# Reading a Helical Interface on a DNA Packaging Protein

The target is a DNA packaging protein from Burkholderiales; the sequence used may be only one domain of it.

Target sequence: MSILSLDLVKKHIKVDGNDEDTEIQLYLDAAEQYVNDFCDTKDEPFSVFPYPVQAAVLLIVGDLYENREMHVIKELYQNPAAENLLLPYRKF

Starting binder sequence: SHADLPYDQLERIVKRRVRRAYRREGLTPSEQRIDTVTLAAMVVLTNEPEADIDDAVQDMVDHLEAVN

Every structure and every ranking described here was computed by a prediction model, and none has been tested at the bench.

## The loop after helix 2, facing Tyr51

The first step was E48T. Glu48 sat in the binder's loop just after helix 2, where it touched the target's Tyr51 and formed a hydrogen bond with it. Set against the starting design, which was the first incumbent, the variant ranked lower, and the starting design was kept. The model did not settle on a reliable placement for Thr48, so no new contacts can be read. Threonine is shorter than glutamate and carries no charge, so it may have been unable to replace the lost contact with Tyr51.

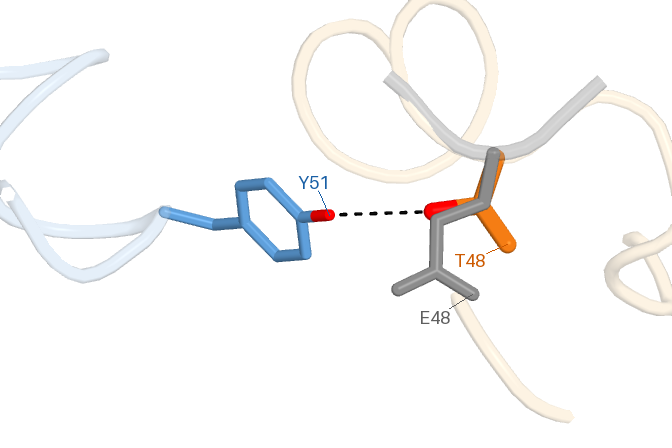
E48T beside the target's Tyr51, with the old side chain in gray, the new one in orange and the target residue in blue. Only one of the repeated predictions is pictured each time, with dashes for its possible hydrogen bonds; some don't hold up in repeat predictions, and the text doesn't count them.

The next step, N47W, moved one residue back, to the end of helix 2. Asn47 of the binder also rested against the target's Tyr51, through a small polar side chain. With tryptophan there, the modelled interface deteriorated, and the incumbent stayed in place. Trp47 had no dependable position in the model. Its double ring is far larger than asparagine's side chain, and crowding is a plausible cause.

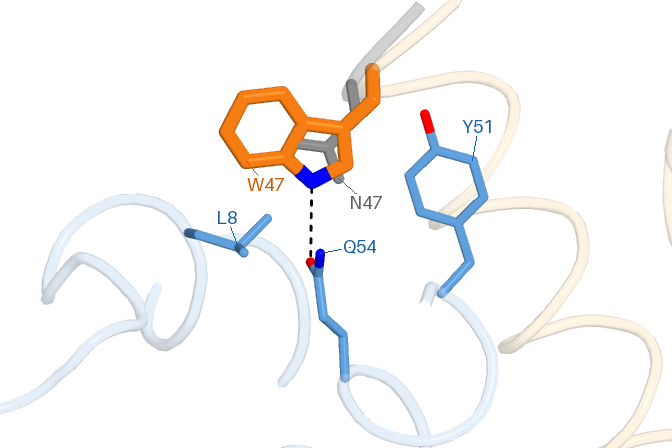
N47W, shown with the target's Leu8, Tyr51 and Gln54.

E48R returned to the loop. In the incumbent, Glu48 still held its hydrogen bond and its contact with the target's Tyr51. Arginine keeps a charged, polar side chain but reverses the sign of the charge and adds length. The variant was inferior by the score and was not carried forward. Arg48 could not be placed with confidence, so the fate of the hydrogen bond is unknown. The result suggests that being polar was not enough, and that the negative charge or the size of glutamate mattered.

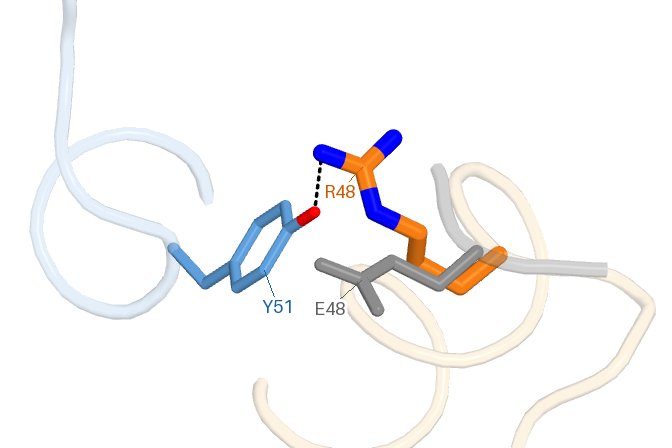
E48R at the target's Tyr51.

## Helix 3, the middle of helix 2, and the loop again

H63W took the work to helix 3. His63 of the binder lay against three target residues, Pro52, Pro88 and Tyr89. The variant was predicted to bind about as well as the incumbent, which therefore kept its place. Trp63 touched the same three residues. Elsewhere, the binder's Met60 no longer reached Pro52, and its Leu64 no longer reached Asn84. The larger aromatic ring evidently fitted the site, but any benefit may have been offset by those losses.

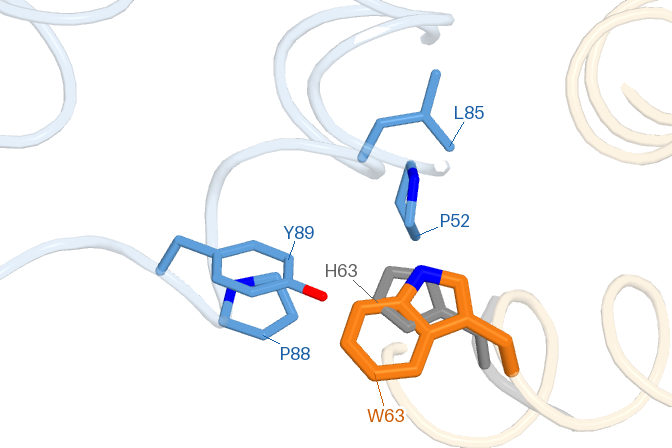
H63W among the target's Pro52, Leu85, Pro88 and Tyr89.

L39E came next, in the middle of helix 2. Leu39 of the binder was in contact with the target's His12, Ala55, Leu58 and Leu59, a largely nonpolar group. This change left the design far inferior by the score, and the incumbent remained. No trustworthy pose was available for Glu39. The likely reason is simple: a negatively charged side chain is poorly suited to a surface made mostly of leucine and alanine.

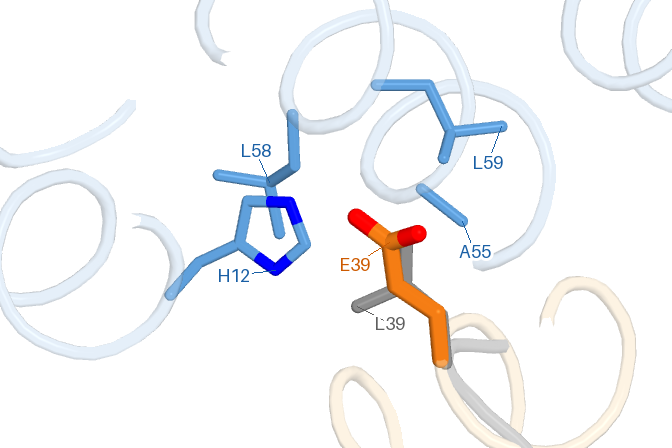
L39E, laid onto the earlier design's pose, with the target's His12, Ala55, Leu58 and Leu59.

With E48L, the loop position was changed again. The residue being replaced was still Glu48, with its contact and hydrogen bond to the target's Tyr51. Leucine is close to glutamate in size but is nonpolar. The variant ranked far lower than the incumbent and was set aside. The model gave Leu48 no firm position. Since a leucine side chain cannot form a hydrogen bond, losing that link to Tyr51 is a reasonable explanation.

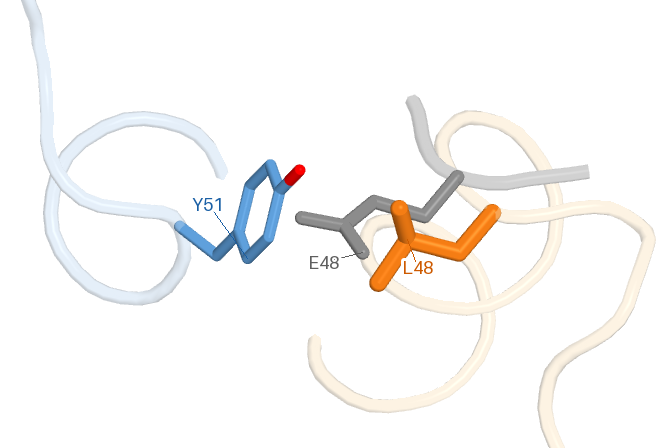
E48L at the target's Tyr51.

V67A was made near the end of helix 3, where the binder's Val67 touched the target's Leu87 and Pro88. Trimming valine to alanine made no real difference to the ranking, and the incumbent was retained. Ala67 still met Pro88 but no longer reached Leu87, as its smaller size would lead one to expect. The contact with Leu87 therefore appears to have contributed little.

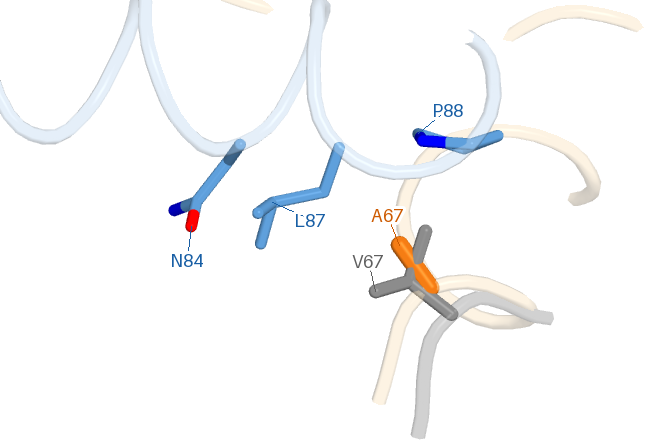
V67A near the target's Asn84, Leu87 and Pro88.

## Helix 2 over Tyr51, Gln54 and Ala55

V43Y changed a residue in the second half of helix 2. Val43 of the binder was in contact with Tyr51, Gln54 and Ala55 on the target. With tyrosine in its place, the modelled interface deteriorated severely, and the incumbent stood. Tyr43 was not placed reliably, so the model shows no specific clash. Tyrosine is much bulkier than valine, however, and the space at this position may be too tight for it.

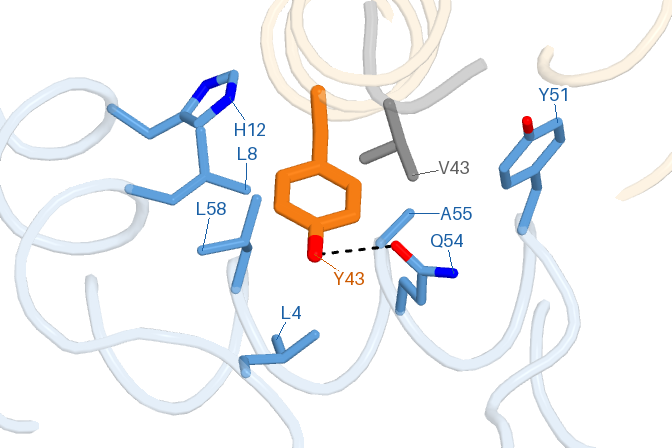
V43Y, with the target's Leu4, Leu8, His12, Tyr51, Gln54, Ala55 and Leu58.

N47Y tried a second aromatic residue at the end of helix 2, where Asn47 touched the target's Tyr51. It was predicted to bind far worse than the incumbent, and Asn47 was kept. Tyr47, like Trp47 before it, lacked a confident placement. Both outcomes fit the idea that a large ring is unwelcome here. Size alone does not explain why tyrosine, the smaller of the two, fell further.

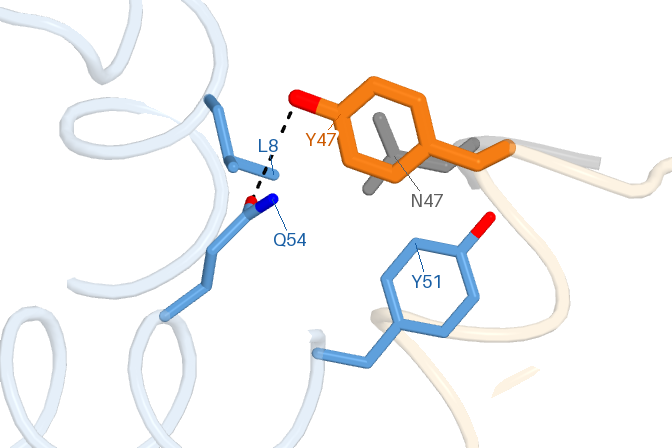
N47Y, shown with the target's Leu8, Tyr51 and Gln54.

## Helix 3 from Pro52 to Pro88

M60K was made at the start of the helix 3 contact surface, where the binder's Met60 lay against the target's Pro52. The variant ranked lower, so the incumbent was carried on. Lys60 made only marginal contact with Pro52. The surroundings shifted too: His63 gained Leu85 and Val67 gained Asn84, while Gln32 lost Ala81 and Leu64 lost both Asn84 and Leu85. A positively charged side chain is a weak substitute for a nonpolar one against proline, which may account for part of the drop.

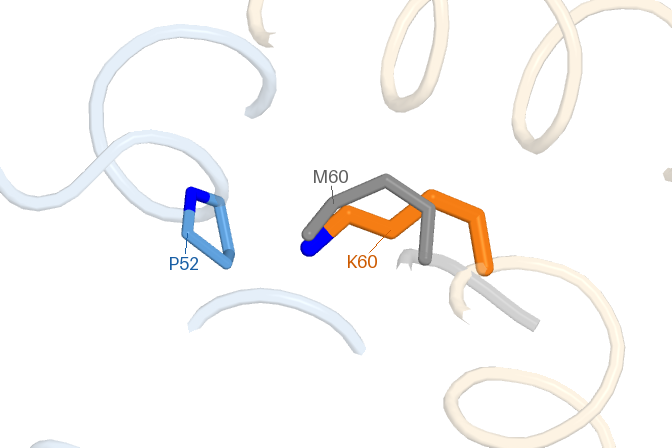
M60K beside the target's Pro52.

V67N revisited the far end of helix 3. Val67 in the incumbent touched the target's Leu87 and Pro88, and asparagine offered a polar side chain of similar size. The score barely distinguished the two designs, and the incumbent was left unchanged. Asn67 kept Pro88 and lost Leu87, just as Ala67 had. This position seems tolerant of both a smaller and a more polar residue, perhaps because little depends on it.

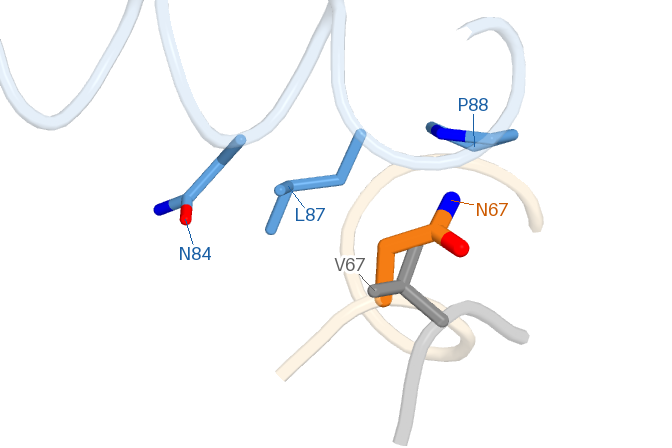
V67N near the target's Asn84, Leu87 and Pro88.

## Helix 2 from Leu8 to Leu85 of the target

N47Q was the third change at the end of helix 2. Asn47 had touched only Tyr51 of the target. Glutamine has the same amide group on a side chain one carbon longer. The design was superior by the score and became the new incumbent, now carrying Gln47. In its model, Gln47 contacted the target's Leu8 as well as Tyr51 and formed a hydrogen bond with Gln54. The binder's neighbouring Thr46 also came to touch Lys11. The extra length probably gave the amide its reach without the bulk of a ring.

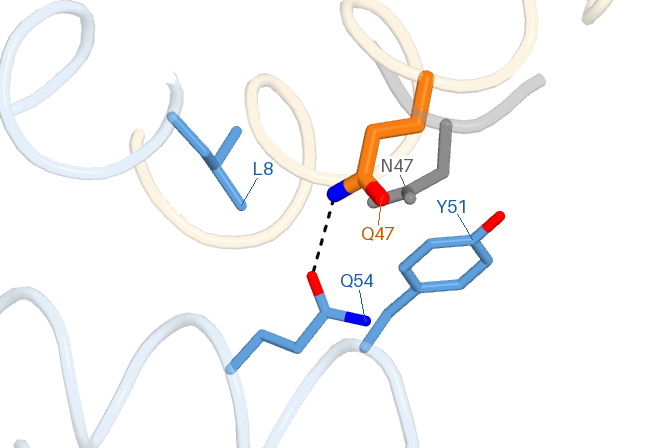
N47Q, with the target's Leu8, Tyr51 and Gln54.

T36F was tested on this updated design, in the first half of helix 2. Thr36 of the binder touched the target's Ala81 and Leu85. Phenylalanine at this position made the design rank far lower, and the incumbent with Gln47 was kept. Phe36 had no confident position. It is nonpolar, as are Ala81 and Leu85, so polarity is an unlikely culprit; its much greater size is the more natural suspect.

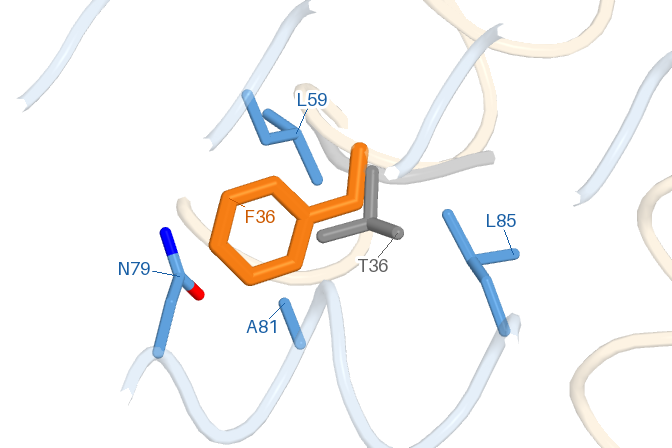
T36F near the target's Leu59, Asn79, Ala81 and Leu85.

V43E brought a charge to a position already tried with tyrosine. Val43 still contacted the target's Tyr51, Gln54 and Ala55. The variant was predicted to bind far worse than the incumbent and was dropped. Glu43 could not be located with any certainty. Glutamate is both longer than valine and negatively charged, and either property could be at fault. Together with V43Y, the result is consistent with a need for a compact, nonpolar side chain.

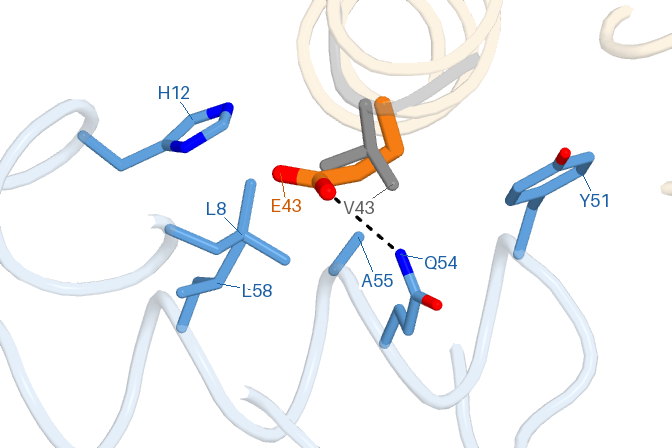
V43E, with the target's Leu8, His12, Tyr51, Gln54, Ala55 and Leu58.

## Across the surface: helix 3, helix 2 and the loop

H63Y returned to helix 3. In the incumbent, His63 touched Pro52, Leu85, Pro88 and Tyr89 of the target, and its side chain formed a hydrogen bond to the backbone of Leu85. The modelled interface improved with tyrosine, and the design carrying both Gln47 and Tyr63 became the incumbent. Tyr63 retained all four contacts and the hydrogen bond, so the contact list does not explain the gain. One possibility is that tyrosine's larger aromatic ring covers the nonpolar residues better while its hydroxyl keeps the side chain polar.

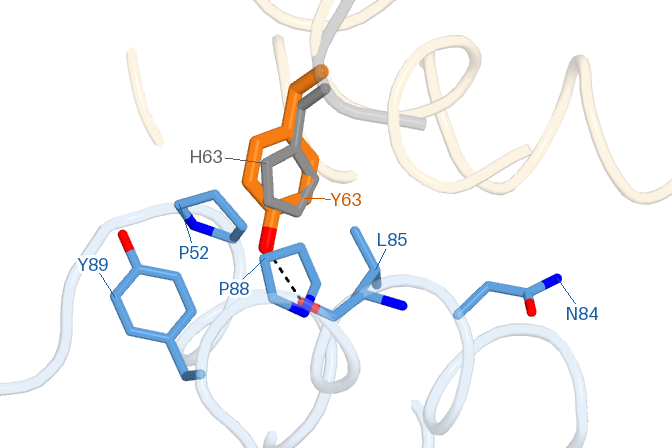
H63Y among the target's Pro52, Asn84, Leu85, Pro88 and Tyr89.

Q32E was made near the start of helix 2, where the binder's Gln32 touched the target's Ala81. The two designs came out level, and the incumbent kept its glutamine. Glu32 maintained the contact with Ala81. The side chains are nearly the same size, and the added negative charge brought no new partner, which fits the lack of any clear effect.

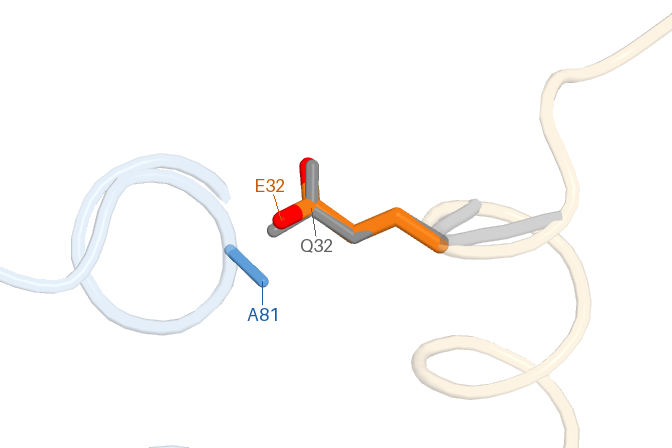
Q32E at the target's Ala81.

E48W put a large aromatic residue in the loop. Glu48 was still hydrogen-bonded to the target's Tyr51 and in contact with it. An aromatic side chain might be expected to suit a tyrosine, yet this design was far inferior by the score, and the incumbent was kept. The model offered no reliable pose for Trp48. Neither threonine, arginine, leucine nor tryptophan carries glutamate's negative charge, and all four ranked lower.

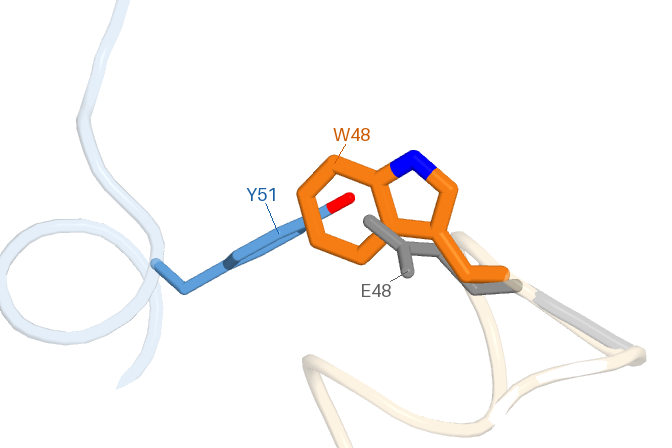
E48W, laid onto the earlier design's pose, with the target's Tyr51.

M60F revisited the position in helix 3 where Met60 lay against the target's Pro52. With phenylalanine, the design ranked higher than the incumbent and replaced it. Phe60 touched Tyr51 as well as Pro52. In the same model, the binder's Leu39 no longer contacted Ala55 or Leu58, so the gain came despite losses elsewhere. A larger, nonpolar aromatic side chain is well matched to a neighbouring tyrosine and proline, which probably helped.

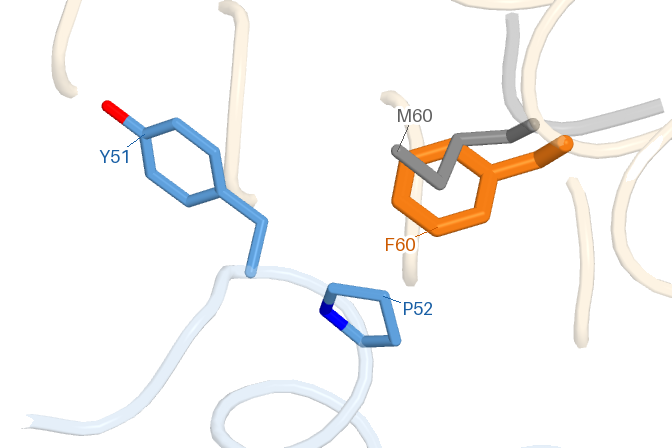
M60F, with the target's Tyr51 and Pro52.

This last design was the best overall. It combines N47Q, H63Y and M60F, and it was predicted to bind far better than the starting design.

Final binder sequence: SHADLPYDQLERIVKRRVRRAYRREGLTPSEQRIDTVTLAAMVVLTQEPEADIDDAVQDFVDYLEAVN

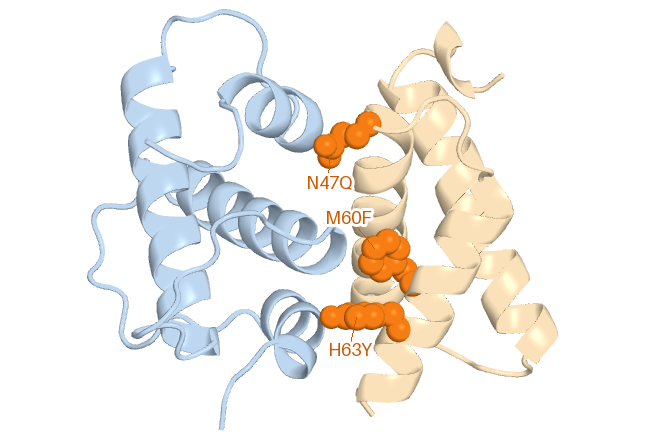
The whole final complex, with the target in pale blue, the binder in pale orange and the side chains that differ from the start as orange spheres.

## What this target wants from a binder

The predictions favor a binder whose helix 2 meets the target with compact side chains. Position 43, over Tyr51, Gln54 and Ala55, is best left as valine, since both tyrosine and glutamate were heavily penalized. Position 36, against Ala81 and Leu85, favors threonine over phenylalanine. Position 39 favors leucine over glutamate; no other nonpolar residue was tried there.

Around Tyr51, the details matter more. Position 47 favors a slim amide long enough to reach Gln54, and large rings should be avoided. Position 48 favors glutamate, which bonds with Tyr51, over every replacement tried.

On helix 3, position 60 favors a nonpolar side chain against Pro52, with phenylalanine ahead of methionine and lysine behind both. Position 63 favors tyrosine. Tryptophan there merely matched histidine, in an earlier design, so an aromatic ring alone does not guarantee a gain.

Positions 32 and 67 tolerated the changes made and appear to offer less leverage. In helix 1, Asp8 and Glu11 form modelled salt bridges with the target's Lys14, and Tyr7 touches Lys11, His12 and Lys14. None of the three was varied, so keeping them is a sensible precaution, not a tested lesson.